The target is the bacterial nitrogen regulatory protein P-II, a signalling protein that helps control nitrogen metabolism. Its site is a mostly helical surface, where nonpolar side chains and a tyrosine lie among charged residues.

Target sequence: MIKIEAIVRTSRFEAVKDALTQIGIQGITVSEVKGCGKQKGAVEHYRGSEYEIILHPKVKIEIVTVKDNMDKIIAAIEYGARTGEIGDGKIFVSEIIEAVQVRTGQRGVGVL

The starting binder is a nanobody (VHH) of 112 residues: EVQLVESGGGLVQAGGSLRLSCVASGIILGNGMMAWYRQPPGNERDWVATILGTRTDYADSVKGRFTVSRDNAKNTLYLQMNSLEPEDTATYYCWDVLNDIWGQGTLVTVSS

Predicted structure:
């Protein structure tokens, strides 16, 4: 089992959701977050002061699924989220050792 | 039997063009998500292009030189490759993203 976390532009969320639907992925968790990346060239001085960190609205998409779905989910997120500009976001994949359905106490991939 | 079969590869001189075809049998490609990948000799598969419906997306290394299209009447995906360079030498694969089906690949060799 894996967890896929994607941080993407708020404006690209609908395109990502549509692409995920096209490949048969429905179970997603979405949160509104703020973040920043490598934008050193975009930071400007204001009245002689440097604004050290500027956070931008982003959407975090979380998907827990079987490892066999990894490549197609990554492809769908890249397709939906890519603009070609700095700040398009990142995708992280981590291992999930257990999933538990709260209602039933059932465990493993079958609860997904 | 469900298959994707690539063809149209071959030897071409730098600056030349090739058109690759990916013919599907046993499934209808329709407007589904399809992709082209390539594997340079001794390297991992690299993403080249994706199409979903009529929308397309390309890797930076091929943008402006390669065009993906499809002909639903022929159940075929195309990759038009122009201004080829030796770095484009690879085995090219098509991928039906929803069904997770890969073709066998067609070799493209670009000589200097």
């Amino acid at each position: 089992m894996i967890k896929i976390e994607a941080i993407v532009r708020t404006s690209r969320f609908e395109a990502v959701k549509d692409a995920l639907t096209q490949i048969g992925i429905q179970g997603i968790t979405v949160s509104e977050v703020k973040g920043c990346g490598k934008q050193k060239g975009a930071v400007e001085h204001y009245r002689g002061s440097e604004y050290e960190i500027i956070l931008h609205p982003k959407v975090k998409i979380e998907i827990v699924t079987v490892k066999d779905n990894m490549d197609k989910i990554i492809a769908a997120i890249e397709y939906g989220a890519r603009t070609g500009e700095i700040g398009d976001g990142k995708i992280f994949v981590s291992e999930i050792i257990e999933a538990v359905q709260v209602r039933t106490g059932q465990r493993g991939v079958g609860v997904l | 039997e469900v298959q994707l079969v690539e063809s149209g590869g071959g030897l071409v001189q730098a600056g030349g063009s090739l058109r690759l075809s990916c013919v599907a049998s046993g499934i209808i490609l329709g407007n589904g998500m399809m992709a082209w990948y390539r594997q340079p000799p001794g390297n991992e598969r690299d993403w080249v292009a994706t199409i979903l419906g009529t929308r397309t997306d390309y890797a930076d290394s091929v943008k402006g030189r390669f065009t993906v299209s499809r002909d639903n009447a022929k159940n075929t995906l195309y990759l038009q490759m122009n201004s080829l360079e030796p770095e484009d030498t690879a085995t090219y694969y098509c991928w039906d993203v929803l069904n997770d089906i890969w073709g066998q690949g067609t070799l493209v060799t670009v000589s200097s």

Numbering is sequential along each chain and follows no antibody scheme. The site comprises target residues A19, Q22, I23, D68, D71, K72, A75, A76, E78 and Y79 in helices, and R82 in a loop. All structures and binding outcomes here are computed predictions, with no experiment behind them. Each variant is made from the incumbent, meaning the best design so far.

## V97D and L98N

Both substitutions fall in the binder's CDR3, where V97 rests against target I23 and K72, and L98 against I23. Predicted affinity after V97D and L98N is greatly reduced. No reliable bound arrangement emerges. Losing nonpolar cover over I23 is a plausible cause, though this variant cannot separate the two changes.

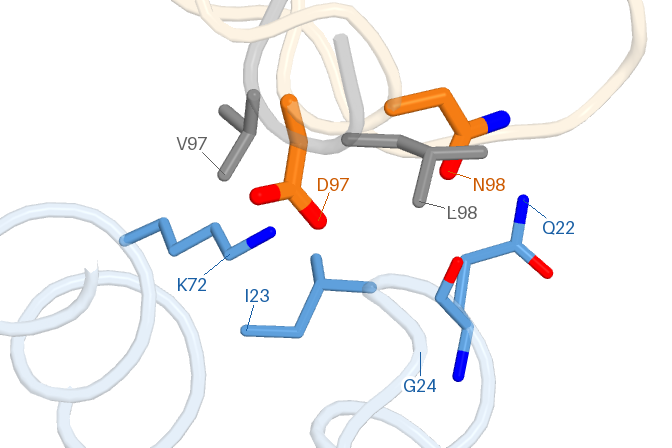
V97D and L98N are laid onto the earlier pose near target I23 and K72, with old side chains gray, new ones orange and target residues blue. In every panel, a dashed line is a polar contact in that particular model; only those that persist from model to model count as bonds in the text.

## D57W and W95N

Binder D57, in CDR2, touches target Y79 and forms a salt bridge with R82, while binder W95, in CDR3, lies across target D71, K72 and A75. The D57W and W95N variant is predicted to bind far worse. Its placement on the target is uncertain. Giving up a charge pair, a broad aromatic contact or both could account for the loss.

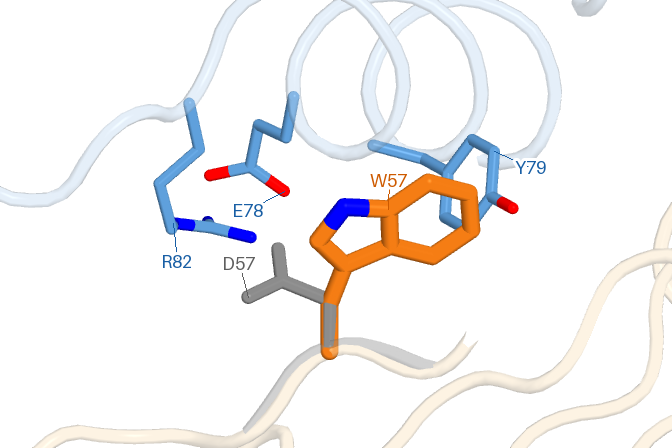
D57W is overlaid on the earlier pose beside target E78, Y79 and R82.

## L52M and D57Q

In CDR2, L52 contacts target A19, Q22 and Y79, and D57 meets target Y79 and R82. The L52M and D57Q form is modelled as performing better than the starting design, and becomes the incumbent.

M52 keeps the leucine's partners. Q57 lies against Y79 and R82, hydrogen bonding to the Y79 backbone and to R82. A longer, neutral amide may suit this spot better than the salt bridge did, but flexible methionine may also fit more comfortably, so neither takes sole credit.

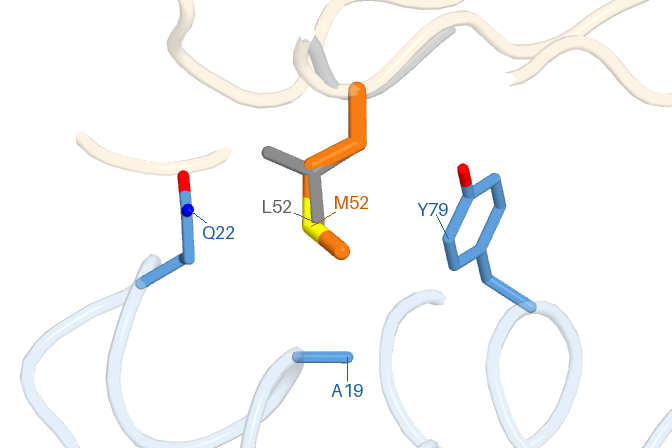
L52M is shown with target A19, Q22 and Y79.

## M52H

Binder M52 sits against target A19, Q22 and Y79. Given M52H, the variant is expected to fall short of the incumbent in binding. Histidine retains Q22 and Y79 but loses A19, and the backbone hydrogen bond between binder R55 and target Y79 disappears. A rigid, polar ring probably fills this space less well than leucine or methionine.

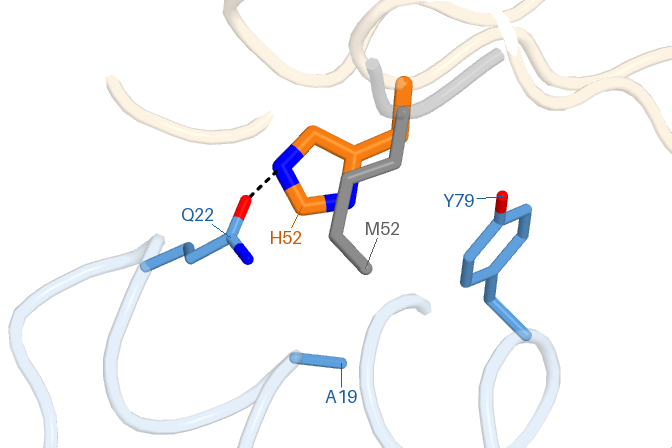
M52H is shown among target A19, Q22 and Y79.

## Q57Y and D100Y

Binder Q57 hydrogen bonds to target Y79 and R82, whereas D100 in CDR3 only grazes target D68. Together, Q57Y and D100Y are predicted to leave the binder far less able to bind. The model settles on no dependable complex. Replacing the glutamine's hydrogen bonds with a bulky ring is a likely cost, although D100Y may contribute.

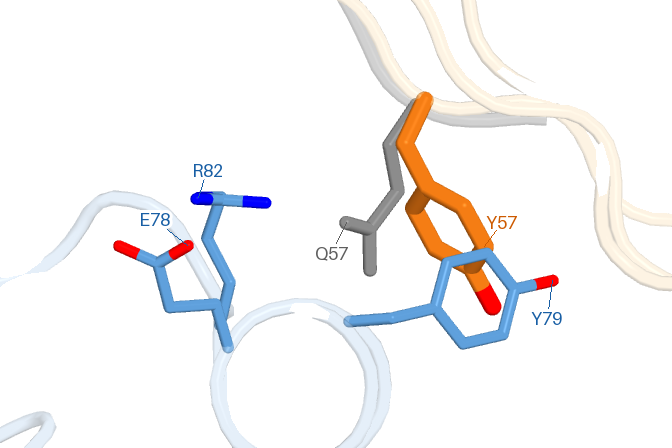
Q57Y is superimposed on the earlier pose near target E78, Y79 and R82.

## M33E and L98T

In the incumbent, M33 of CDR1 nestles against target A19, A76 and Y79, and binder L98 touches target I23. With M33E and L98T, the binder ends up binding far worse in the prediction. No trustworthy contacts can be read. A carboxylate would probably be costly to bury in the methionine's largely nonpolar surroundings, but its effect is not isolated.

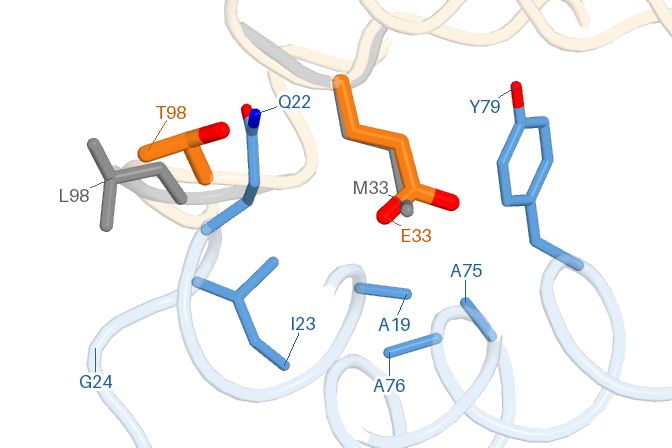
M33E and L98T are laid onto the earlier pose near target A19, I23, A76 and Y79.

## L98K

This substitution changes only L98, the CDR3 neighbour of target I23. Predicted affinity after L98K is improved, and the variant becomes the incumbent. K98 still leans on I23 and adds a backbone hydrogen bond to target K72. Lysine's methylene chain can plausibly stand in for leucine while its charged tip stays solvated, and the new bond may reflect a small adjustment of the loop.

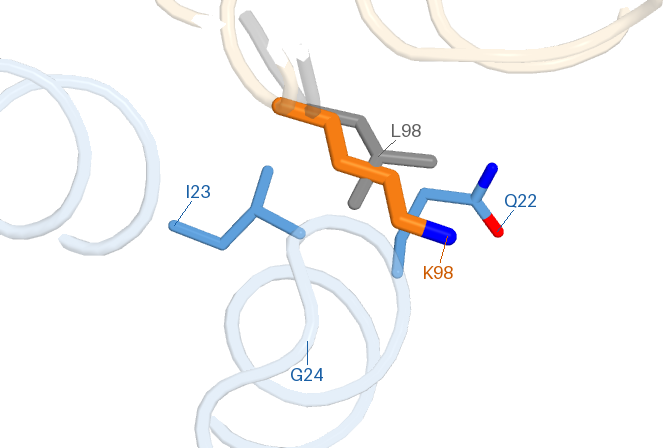
L98K is shown beside target Q22, I23 and G24.

## T50R and V97Y

T50 in CDR2 abuts target Y79, and V97 in CDR3 meets target I23 and K72. The T50R and V97Y variant is computed to bind far worse. Its docking is too uncertain to assign contacts. Both substitutions put large side chains where compact ones sat, so crowding at either position is a reasonable suspicion.

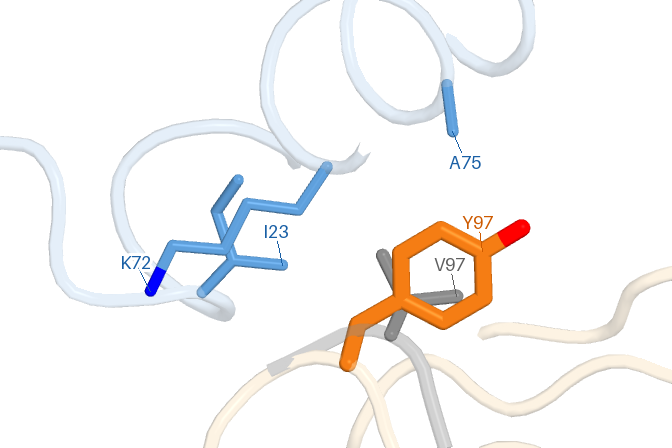
V97Y is shown with target I23, K72 and A75.

## D100I

Binder D100 makes only glancing contact with target D68. The D100I form is predicted to perform on a par with the incumbent and is not kept. Isoleucine now rests against target K72, but this apparently peripheral contact brings no clear benefit.

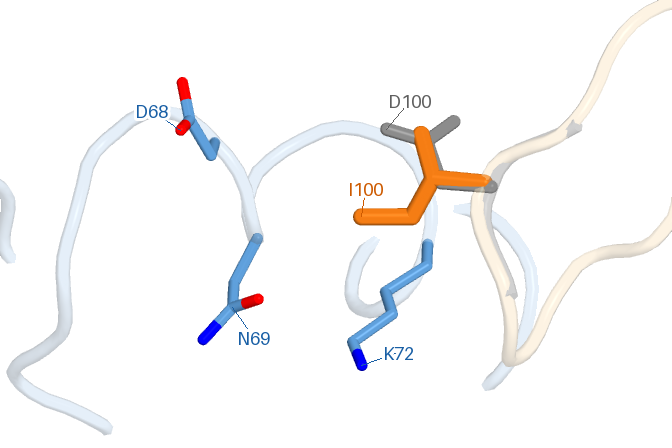
D100I is shown near target D68, N69 and K72.

## T50K

Binder T50 presents a short side chain to target Y79. Given T50K, the variant is expected to fall far short of the incumbent in binding.

The lysine nevertheless touches target A75 and Y79, hydrogen bonds to the A75 backbone and forms a salt bridge with E78. These contacts do not explain the loss. Accommodating and desolvating a long, charged side chain may cost more than they return, which would also fit the variant carrying T50R.

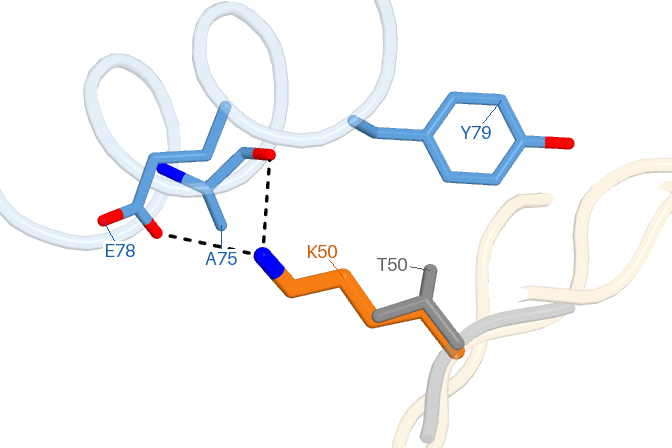
T50K is shown with target A75, E78 and Y79.

## L29I

L29 lies in CDR1 and has no consistent contact with the target. L29I is predicted to leave the binder about as able to bind as before, and the incumbent stays. Isoleucine does not engage the target either, so this conservative exchange probably leaves the interface undisturbed.

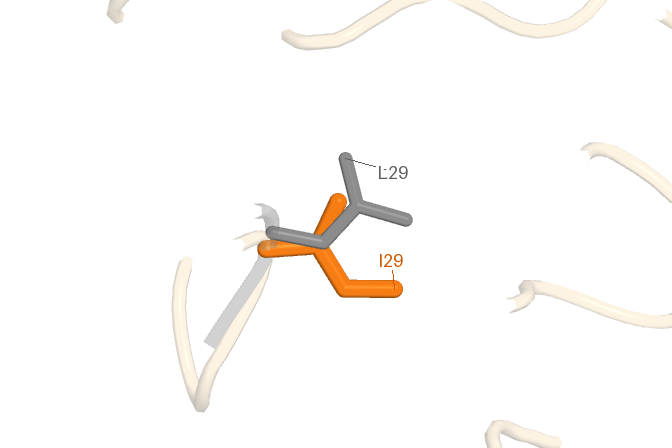
L29I is shown with no target residue close enough to draw.

## M33N and D100S

Binder M33 now contacts target A19, I23, A76 and Y79, while binder D100 brushes target D68. With M33N and D100S, the binder ends up with far worse computed binding. No convincing bound structure results. Since position 100 tolerates isoleucine, suspicion falls on the shorter, polar residue at 33, although serine is not tested alone.

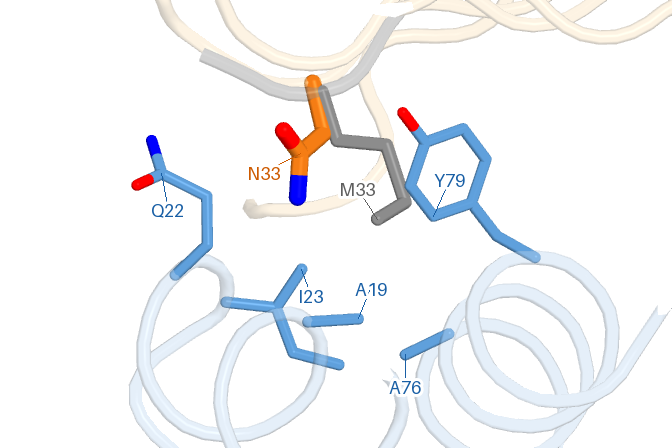
M33N is overlaid on the earlier pose among target A19, I23, A76 and Y79.

## T56A

T56 in CDR2 scarcely reaches target Y79. Predicted affinity after T56A is improved, and the substitution is carried forward. Alanine makes no persistent target contact, so direct interactions do not explain the gain. A smaller side chain might help the loop position its neighbours, R55 and Q57.

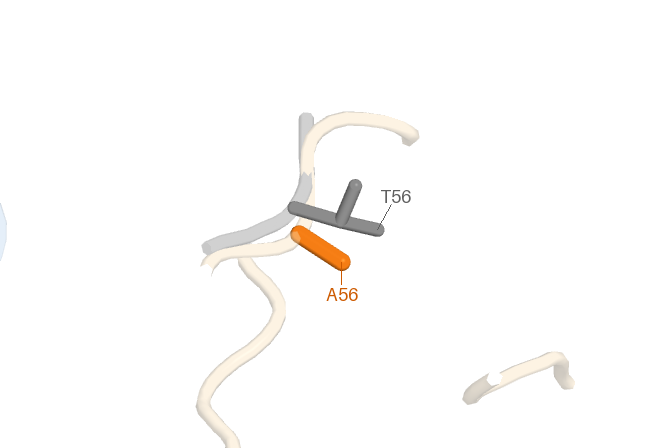
T56A is shown with no target residue within drawing range.

## D100I alongside A56

D100, still just skimming target D68, is changed to isoleucine in the incumbent that now carries A56. The D100I variant is predicted to bind about as well and is not adopted. I100 again meets target K72, supporting the view that this added contact matters little.

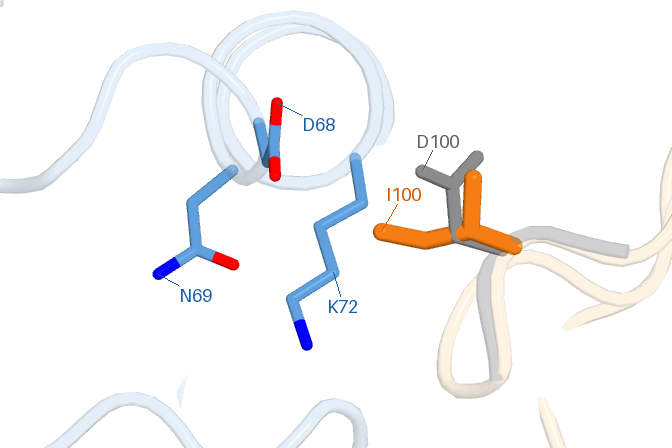
D100I is shown beside target D68, N69 and K72.

## V97D

Binder V97 lies against target I23 and K72. The V97D form is modelled as performing far worse than the incumbent. It has no well-defined position on the target. Aspartate might seem a natural partner for K72, but the valine probably serves as a nonpolar contact for I23 and the lysine's hydrocarbon stem. This substitution alone could account for the earlier loss with V97D and L98N.

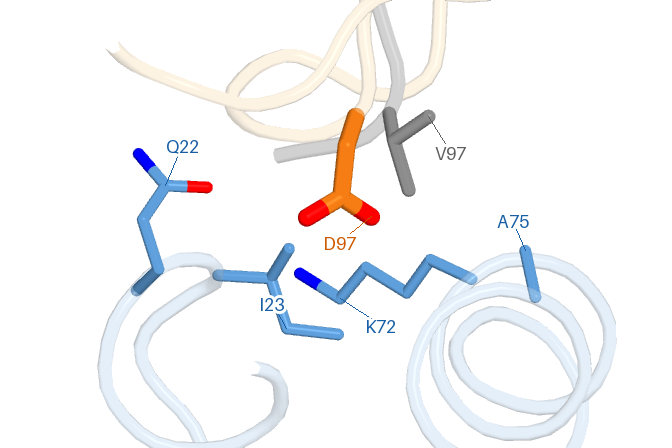
V97D is laid onto the earlier pose near target Q22, I23, K72 and A75.

## G32Y and V97K

G32 in CDR1 lightly touches target Q22, and binder V97 contacts target I23 and K72. Given G32Y and V97K, the variant is expected to fall far below the incumbent in binding. The complex cannot be modelled with confidence. Lysine at 97 would put a charge beside I23 and might repel K72, while tyrosine in place of glycine could crowd or distort CDR1.

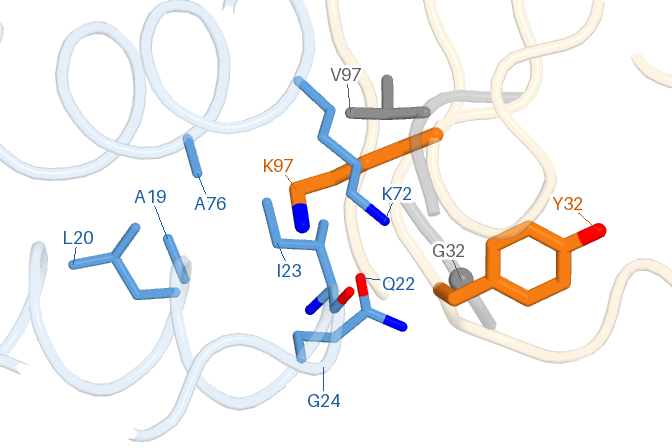
V97K and G32Y are superimposed on the earlier pose near target A19, Q22, I23 and K72.

## I28T

I28 in CDR1 has no stable partner on the target. I28T is predicted to leave binding about the same and is not retained. Threonine also forms no lasting contact, which suggests that added polarity is tolerated here because the position lies outside the interface.

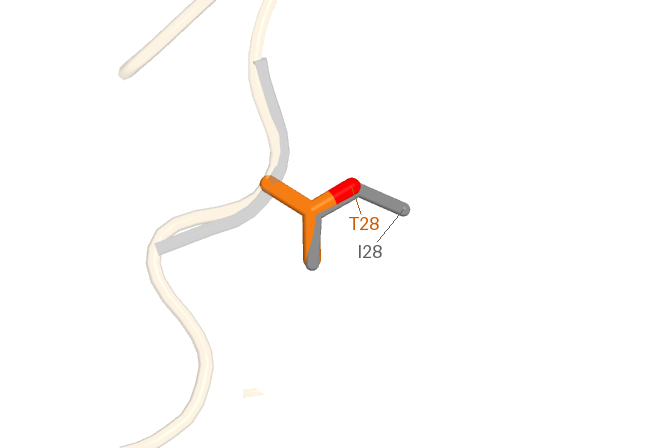
I28T is shown with no target residue near enough to include.

## Q57W and K98F

Binder Q57 hydrogen bonds to target Y79 and R82, and binder K98 touches target I23 and makes a backbone hydrogen bond to K72. With Q57W and K98F, the binder ends up with far weaker predicted binding. No credible binding geometry is found. The result matches the other variants with an aromatic residue at 57, though each includes a second substitution that may share the blame.

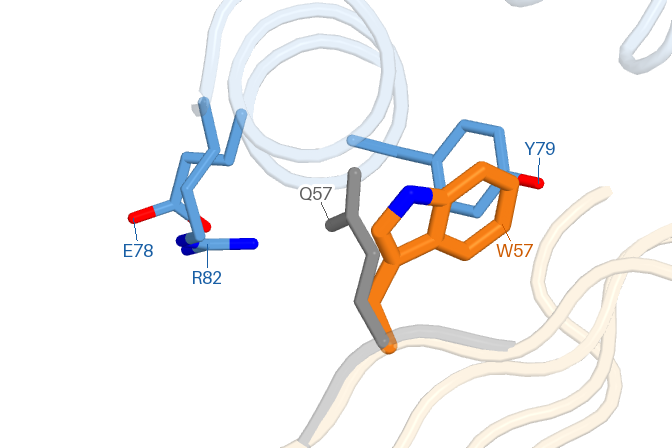
Q57W is overlaid on the earlier pose beside target E78, Y79 and R82.

## The final design

The best design overall carries L52M, T56A, D57Q and L98K. It is predicted to bind far better than the starting nanobody, and its interface is modelled with confidence.

Final sequence: EVQLVESGGGLVQAGGSLRLSCVASGIILGNGMMAWYRQPPGNERDWVATIMGTRAQYADSVKGRFTVSRDNAKNTLYLQMNSLEPEDTATYYCWDVKNDIWGQGTLVTVSS

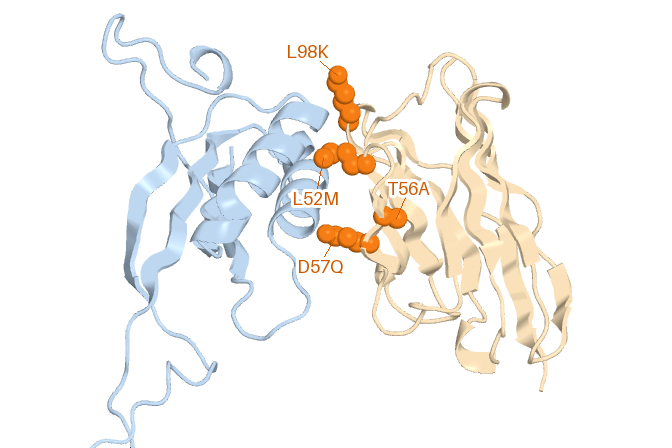
The whole final complex shows the target in pale blue and the binder in pale orange, with side chains that differ from the start as orange spheres.

## What the target wants from a binder

The predictions favor nonpolar cover over target A19, I23, A76 and Y79. Binder M33 and V97 supply much of it, along with an aliphatic side chain at 52, where methionine does better than histidine. Compact T50 fits beside Y79. Binder W95 spans target D71, K72 and A75, and framework W47 meets target R82, although W95 is changed only in a pair and W47 not at all.

Around this core, the favored designs make hydrogen bonds: from binder Q57 to the target's Y79 backbone and R82, and through backbone bonds linking binder R55 to target Y79 and binder K98 to target K72. Lysine is preferred to leucine at 98, and alanine to threonine at 56. The single substitutions tried at 28, 29 and 100 make little difference.

The predictions argue most directly against aspartate at 97 and lysine at 50, even though both have an opposite charge nearby on the target. Paired substitutions also caution, less conclusively, against polar or charged residues at 33, aromatic rings at 57, and tyrosine or lysine at 97.